# Fitting an antibody to a DUF4911 protein

How can one binder cover greasy helical side chains while also satisfying the amides and positive charges beside them? That is the problem posed by this site on a DUF4911 domain-containing protein from Desulfobacterales. The binder is an antibody Fv with a heavy chain (HC) and a light chain (LC).

Target: MSTRKSYYRINRNQICFVRFILEAYEGIALMRTINAKKGIIEIMTAPGCENDVDEILHSLSQSIKMIPINGEQYNDE

Starting design: VH: EVQLVQSGAEVKKPGSSVKVSCKASGGTRKLVFDSWVRQAPGQGLEWMGGYLPVVGLPNYAQKFQGRVTITADESTSTAYMELSSLRSEDTAVYYCARGEYSYFSENSFDSELTDYWGQGTLVTVSS VL: DIQMTQSPSSLSASVGDRVTITCRASQSIYLGTNWYQQKPGKAPKLLIYDTDKLQSGVPSRFSGSGSGTDFTLTISSLQPEDFATYYCQQYYYMPWTFGQGTKLEIK

Computed backbone of the complex, before any changes:
């Protein structure tokens, strides 16, 4: 199983909260800032943790607007 | 409009603990993050820890890990910071602060931040 | 922890001067910098958030710039009420950290 990469656009001054929450669940996902100015982030989900990460992001999206985006252009980098 | 009112000044002996309260007035349904910041006499600002109420997760600066506990009581809109094993170096003004993040507009991914600070609580640790 | 190093530590300037205070992070914090003003006996006041966004009610003579590790607060025309200590603060990584402060004195 490979690492899942997913991409979101969020408000740039709230990136720290997404990062904080994911780090609290050590080992399930990593976050990378792709474009700080536009608020574009990458979430790399560990294999087997997809359902857990999806539940966390769904809960968080009720307070932080997180818009899924197509990130194929960022994968080649 | 949010106002943060802290509990009054305290004088403590070394080895004891102190619990400072911070009551928020003015309701909000916005995303908030609460911080506790202290300032020793004549010194700079020092972040002690923070709290994200939407998920109930505290974060503590490493210097205070093991001595600080940050909690909240939603029913009274009151946050608490407790610092244990007090030393004379803990003499400082302790502030609570709240950052409120408004929802972005449908045409923008920028968010607005409004910052509120309590009046400060002087804690003096002396023998 | 991210170290935030401010310079200068103190500064004297005259009314009408352009003042620049800098802050350097020990590693990239992207755009995750706030600036605060604190007057003696008062709680800090947020001036600039998210590197370059002016807080509501703050005079337009205050501005912020930077990215990555290097950040600047500028006061374009110093006023007597700007006598204060200024702090940068990073919020990208937890724990959040403040710079040491810059005391601005008006001649």
């Amino acid at each position: 199983m490979s690492t899942r990469k997913s991409y979101y656009r969020i408000n740039r001054n709230q990136i720290c909260f997404v990062r904080f929450i994911l780090e609290a669940y050590e080992g399930i996902a990593l976050m990378r800032t792709i474009n700080a100015k536009k608020g574009i982030i990458e979430i790399m989900t560990a294999p087997g943790c997809e359902n857990d990460v999806d539940e966390i992001l769904h809960s968080l999206s009720q307070s932080i607007k997180m818009i899924p985006i197509n990130g194929e252009q960022y994968n080649d980098e | 409009e949010v106002q943060l009112v802290q509990s009054g000044a305290e004088v403590k002996k070394p080895g004891s603990s102190v619990k400072v309260s911070c009551k928020a007035s003015g309701g909000t349904r916005k995303l908030v993050f609460d911080s506790w910041v202290r300032q020793a006499p004549g010194q700079g600002l020092e972040w002690m820890g923070g709290y994200l109420p939407v998920v109930g997760l505290p974060n503590y600066a490493q210097k205070f890990q093991g001595r600080v506990t940050i909690t909240a009581d939603e029913s009274t809109s009151t946050a608490y910071m407790e610092l244990s094993s007090l030393r004379s170096e803990d003499t400082a003004v302790y502030y609570c602060a709240r950052g409120e993040y408004s929802y972005f507009s449908e045409n923008s991914f920028d968010s607005e931040l409004t910052d509120y600070w309590g009046q400060g609580t002087l804690v003096t640790v002396s023998s | 922890d991210i170290q935030m190093t401010q310079s200068p530590s103190s500064l004297s300037a005259s009314v009408g001067d352009r003042v620049t205070i800098t802050c350097r992070a020990s590693q990239s914090i992207y755009l995750g910098t706030n600036w605060y003003q604190q007057k003696p006996g008062k709680a800090p006041k947020l001036l600039i958030y998210d590197t370059d966004k002016l807080q509501s009610g703050v005079p337009s003579r205050f501005s912020g710039s930077g990215s990555g590790t290097d950040f600047t607060l500028t006061i374009s025309s110093l006023q007597p009420e700007d006598f204060a200590t200024y702090y940068c603060q990073q919020y990208y990584y937890m724990p959040w950290t403040f710079g040491q402060g810059t005391k601005l004195e008006i001649k």

All structures, and all verdicts on whether binding rises, falls or holds, come from computation rather than measurement. Numbering is sequential along each chain. Binder residues carry HC or LC, and unprefixed residues belong to the target. Each mutant is made from, and compared with, the running best, initially the starting design.

## 1. HC Y101W + LC Y91L + LC Y92F

Problem: What happens when three CDR3 tyrosines give way to other hydrophobic residues?

Solution: Affinity is expected to fall sharply, and the mutant cannot be placed reliably. Originally, HC Tyr101 touches Asn13, Gln14 and Phe17, and LC Tyr91 touches Asn13 and Cys16. LC Tyr92 lies against Ile15 and Arg19 and hydrogen-bonds to Thr33. Lost hydroxyls or altered shapes could be responsible.

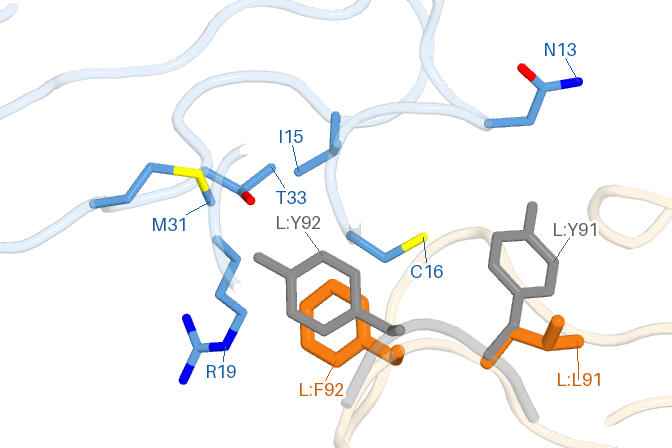
LC Y92F and LC Y91L overlaid on the earlier pose near Asn13, Cys16, Arg19 and Thr33, with old side chains gray, new ones orange and target residues blue. These views use one predicted model apiece and draw its polar contacts as dashes; the text counts only contacts that most of the models share.

## 2. HC F109Y + LC Y93D

Problem: How do an added hydroxyl in CDR-H3 and an acid in CDR-L3 fare?

Solution: The pair is expected to reduce affinity greatly. HC Phe109 originally contacts Arg9, Ile10 and Ile67, while LC Tyr93 rests against Arg19. Aspartate could complement that arginine, but it gives up the ring's broad surface. No dependable pose emerges to show which mutation matters.

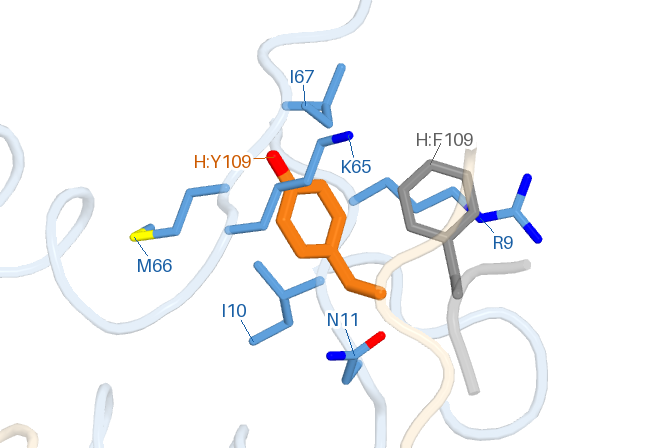
HC F109Y overlaid on the earlier pose near Arg9, Ile10 and Ile67.

## 3. HC S111H + LC M94Y

Problem: What follows from putting a ring into each CDR3?

Solution: A large loss of affinity is predicted, with no clear binding arrangement. In the running best, HC Ser111 touches Asn11 and hydrogen-bonds to Asn13, and LC Met94 meets Phe17 and Phe20. Either rigid ring might crowd a space suited to a small or flexible side chain.

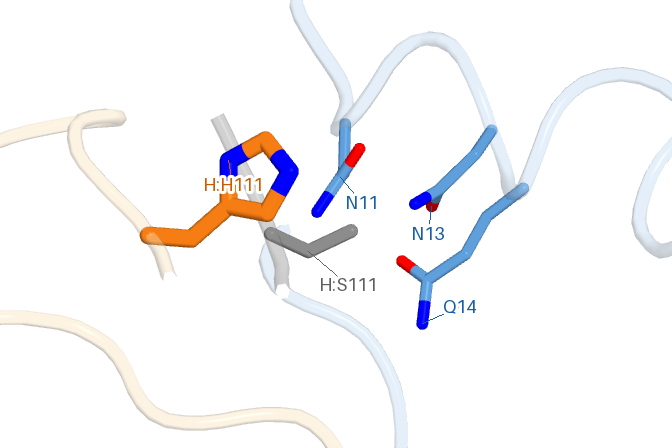
HC S111H with Asn11, Asn13 and Gln14.

## 4. HC V54I + LC Y30D + LC L31E

Problem: How does an acidic CDR-L1 combine with a slightly bulkier CDR-H2?

Solution: Expected affinity drops steeply. HC Val54 only grazes Ser63, LC Tyr30 contacts Thr33 and Ala36, and LC Leu31 contacts Arg12, Ala36 and Lys37. The acids may sacrifice useful nonpolar surface despite the positive neighbours, but the mutant's position is too uncertain to tell.

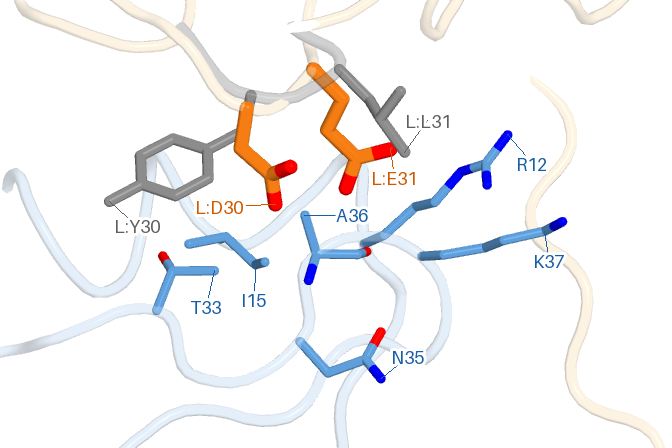
LC L31E and LC Y30D overlaid on the earlier pose near Arg12, Thr33, Ala36 and Lys37.

## 5. HC L31Y + HC Y101E

Problem: What if CDR-H1 gains a tyrosine while CDR-H3 trades one for glutamate?

Solution: This is expected to reduce affinity severely and leaves the pose unresolved. HC Leu31 normally nestles among Gln14, Phe17, Ser63 and Ile64, and HC Tyr101 also touches Phe17. Extra bulk, or a charge beside that ring, could disturb the patch.

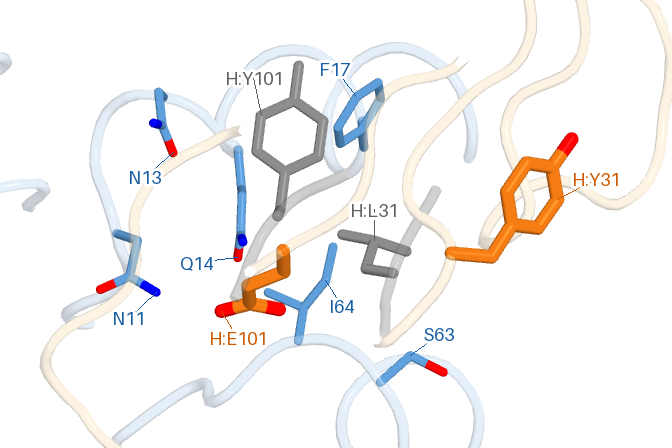
HC L31Y and HC Y101E overlaid on the earlier pose near Gln14, Phe17, Ser63 and Ile64.

## 6. HC S111N

Problem: What does an amide do in place of this CDR-H3 hydroxyl?

Solution: Affinity is expected to stay about the same, so the running best stands. Like serine, HC Asn111 touches Asn11 and hydrogen-bonds to Asn13, although the bond from its backbone is gone. A compact polar side chain seems sufficient.

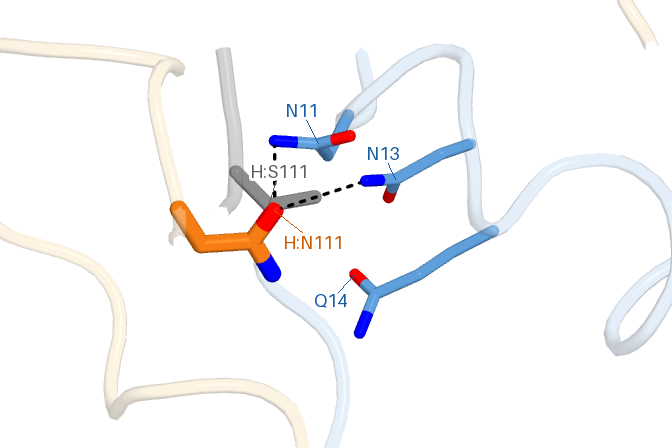
HC S111N with Asn11, Asn13 and Gln14.

## 7. HC-unchanged mutant LC D50F

Problem: How does CDR-L2 respond when an acid becomes aromatic?

Solution: Predicted affinity plunges, and no trustworthy pose remains. LC Asp50 contacts Asn13 and holds Arg12 through a salt bridge and a backbone hydrogen bond. Phenylalanine cannot pair with the charge and needs more room, both plausible reasons for the loss.

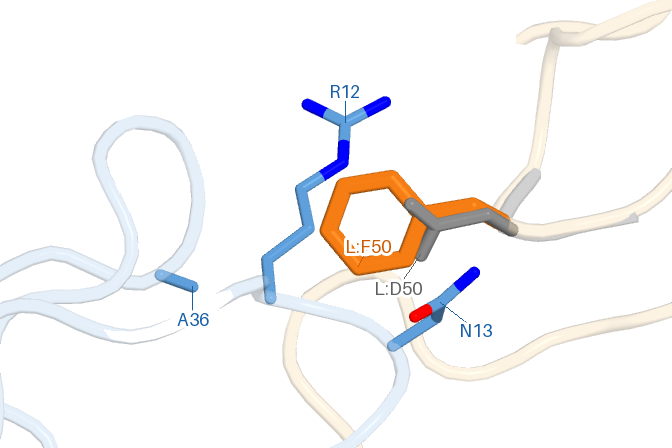
LC D50F overlaid on the earlier pose near Arg12 and Asn13.

## 8. HC G56R + HC F109V

Problem: What comes of adding arginine to CDR-H2 while shrinking a CDR-H3 side chain?

Solution: The pair is expected to enhance affinity and becomes the running best. HC Val109 keeps Arg9, Ile10 and Ile67, adds Asn11 and Lys65, and hydrogen-bonds to Asn11 through its backbone. HC Tyr103 gains a hydrogen bond to Gln14, the HC Ser105 backbone bonds to Lys65, and HC Ser111 switches its bonding from Asn13 to Asn11.

The smaller residue may let the loop settle closer. Neither glycine nor arginine at HC position 56 makes steady contact, but an indirect contribution remains possible.

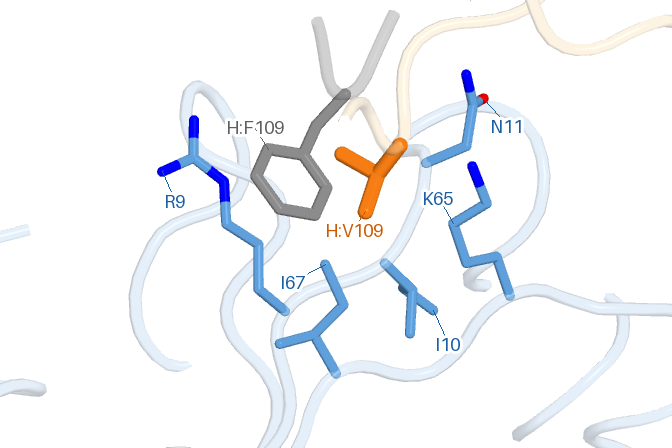
HC F109V with Arg9, Ile10, Asn11, Lys65 and Ile67.

## 9. HC Y103F + HC S108M + LC Y30I

Problem: What is the effect of removing hydroxyls from CDR-H3 and CDR-L1?

Solution: Much weaker binding is predicted, without a settled pose. HC Tyr103 hydrogen-bonds to Gln14 and the Lys65 backbone, which phenylalanine's side chain cannot do. The HC Ser108 backbone also bonds to Lys65, and LC Tyr30 touches Ala36. Disruption of this polar network is a likely, though unisolated, cause.

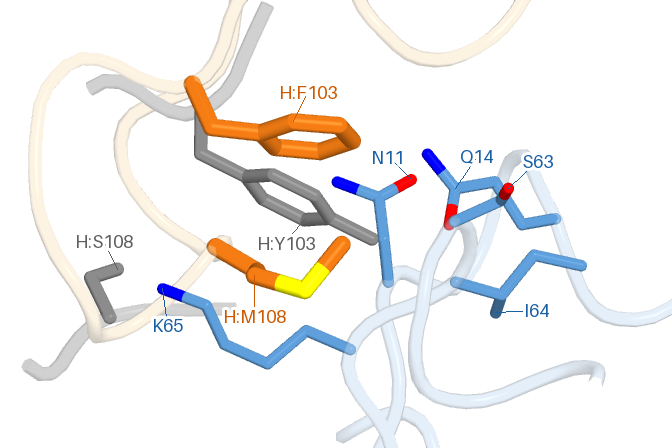
HC Y103F and HC S108M overlaid on the earlier pose near Gln14 and Lys65.

## 10. HC F33L

Problem: How does leucine compare with phenylalanine in CDR-H1?

Solution: It is expected to reduce affinity. HC Phe33 contacts Phe17, whereas leucine reaches both Phe17 and Phe20. The longer list of neighbours does not explain the decline; perhaps ring against ring is the better fit.

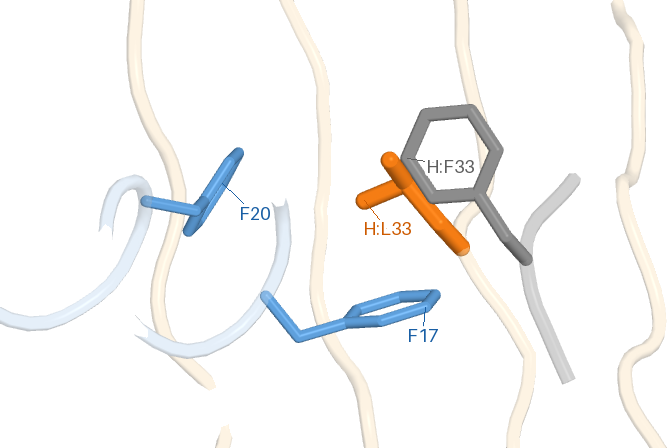
HC F33L with Phe17 and Phe20.

## 11. HC F33N + LC Y93Q

Problem: What happens when amides replace rings in CDR-H1 and CDR-L3?

Solution: Affinity is expected to suffer badly, and the placement becomes unreliable. HC Phe33 covers Phe17 and LC Tyr93 lies along Arg19. Amides offer neither partner an aromatic face, which fits the earlier losses involving these positions.

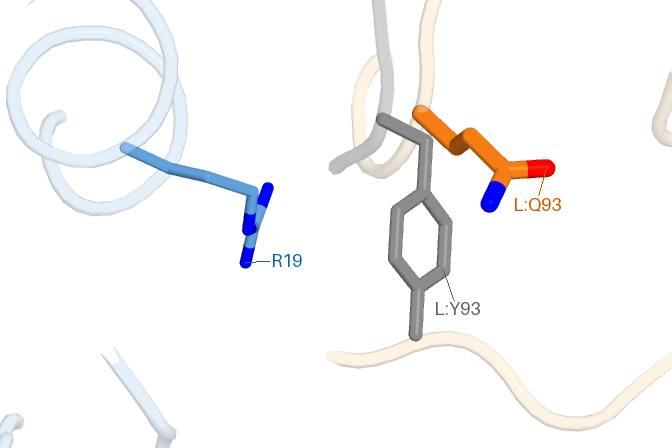
LC Y93Q overlaid on the earlier pose beside Arg19.

## 12. LC Y92D

Problem: What does a lone tyrosine-to-aspartate mutation in CDR-L3 do?

Solution: It is expected to reduce affinity drastically, and no convincing complex forms in the model. LC Tyr92 touches Ile15 and Arg19, bonds to Arg19 through its backbone and hydrogen-bonds to Thr33. Aspartate is probably too short and polar to span these partners, even with an arginine nearby.

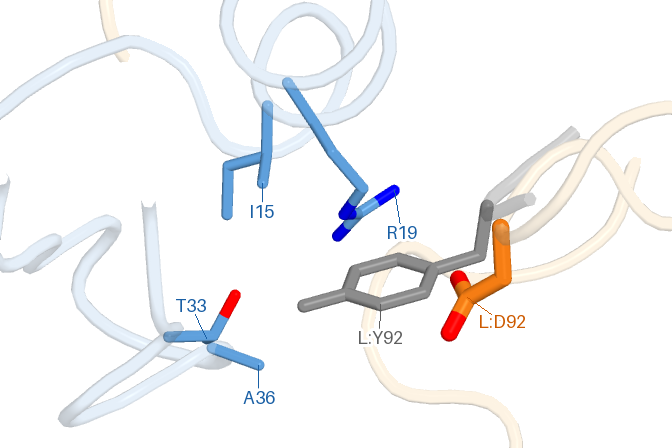
LC Y92D overlaid on the earlier pose near Ile15, Arg19 and Thr33.

## 13. HC Y101W + LC D50E + LC Y92R

Problem: How do a larger ring, a longer acid and an arginine work together?

Solution: The predicted loss of affinity is large, and the pose is indeterminate. Tryptophan may crowd Gln14 and Phe17, which HC Tyr101 touches. Glutamate may misalign the LC Asp50 salt bridge with Arg12, and arginine replacing LC Tyr92 could repel Arg19. Their effects cannot be separated.

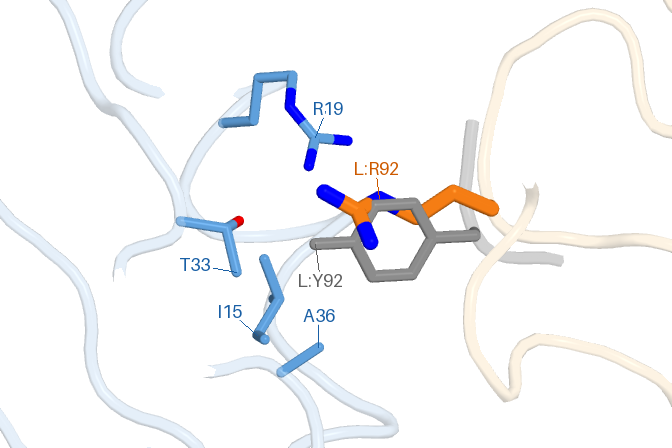
LC Y92R overlaid on the earlier pose near Ile15, Arg19 and Thr33.

## 14. LC L31Y

Problem: How does tyrosine compare with leucine in CDR-L1?

Solution: This mutation is expected to enhance affinity and joins the running best. Leucine at this stage touches Arg12 and Lys37; LC Tyr31 keeps both and also reaches Ala36. A broad ring plausibly suits these long, positively tipped side chains.

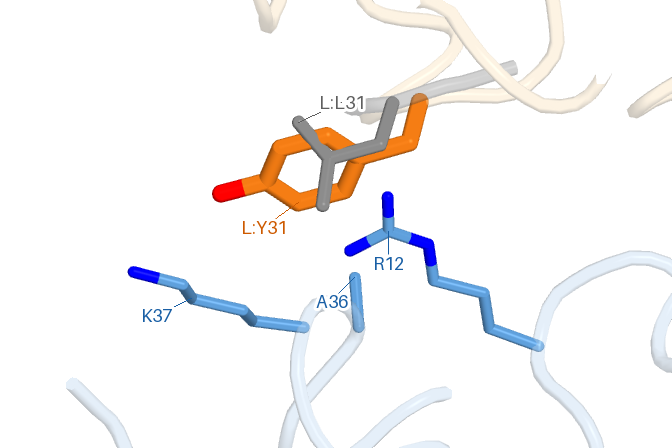
LC L31Y with Arg12, Ala36 and Lys37.

## 15. HC K30T + HC N107D + LC Y30D

Problem: What results from dropping a lysine and adding two aspartates?

Solution: Expected affinity rises, and all three mutations carry forward. The contacts do not explain why. HC position 30 still has no steady partner, HC Asp107 brushes Lys65 as asparagine did, and LC Asp30 touches Ala36 as tyrosine did. A more negative binder may complement the site's positive charges. LC Y30D also appeared in mutant 4, so its effect depends on context or that loss arose elsewhere.

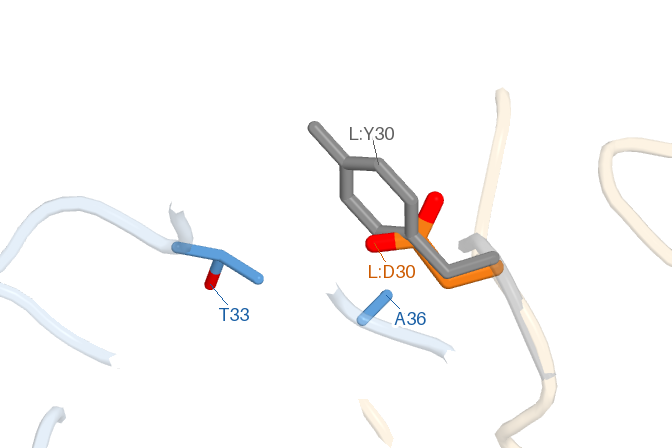
LC Y30D with Thr33 and Ala36.

## 16. HC V32I + HC S111A

Problem: What if CDR-H1 gains a methyl group and CDR-H3 loses a hydroxyl?

Solution: The mutant is expected to reduce affinity substantially and finds no secure pose. HC Val32 has no steady target contact, whereas HC Ser111 hydrogen-bonds to Asn11. Losing the hydroxyl is a plausible cause, given that asparagine was tolerated, but isoleucine could also distort its own loop.

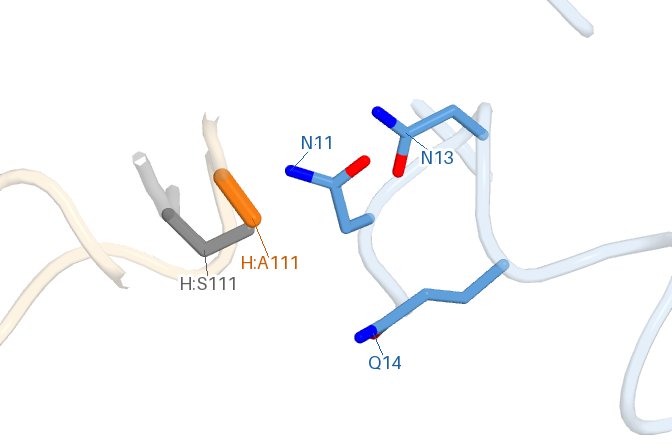
HC S111A with Asn11, Asn13 and Gln14.

## What this target wants

The overall best is mutant 15, carrying HC K30T + HC G56R + HC N107D + HC F109V + LC Y30D + LC L31Y. It is expected to bind far more strongly than the starting design, with moderate confidence in the modelled interface.

Final design: VH: EVQLVQSGAEVKKPGSSVKVSCKASGGTRTLVFDSWVRQAPGQGLEWMGGYLPVVRLPNYAQKFQGRVTITADESTSTAYMELSSLRSEDTAVYYCARGEYSYFSEDSVDSELTDYWGQGTLVTVSS VL: DIQMTQSPSSLSASVGDRVTITCRASQSIDYGTNWYQQKPGKAPKLLIYDTDKLQSGVPSRFSGSGSGTDFTLTISSLQPEDFATYYCQQYYYMPWTFGQGTKLEIK

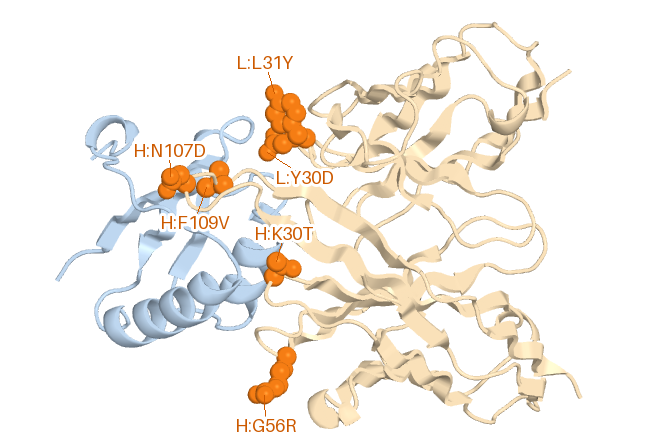
The final complex, with the target pale blue, the binder pale orange and side chains that differ from the start as orange spheres.

The predictions favor hydrophobic cover over Phe17, Phe20 and Ile21, supplied by HC Leu31, HC Leu52, HC Val55, HC Leu57, HC Tyr101, LC Met94 and LC Trp96, with a ring preferred at HC Phe33. Around Arg12, they favor the salt bridges from LC Asp50 and LC Asp52 and the aromatic face of LC Tyr31. Near Arg19, they favor keeping LC Tyr92 and, less certainly, LC Tyr93.

Along Asn11, Gln14 and Lys65, the favored CDR-H3 combines compact HC Val109, hydrogen-bonding HC Tyr103 and a small polar residue at HC position 111.

The predictions argue against replacing LC Asp50 with a hydrophobic ring, or trading a well-seated tyrosine such as LC Tyr92 for an acid merely because an arginine is near. Added negative charge appears best placed at the rim, where there is little packing to lose.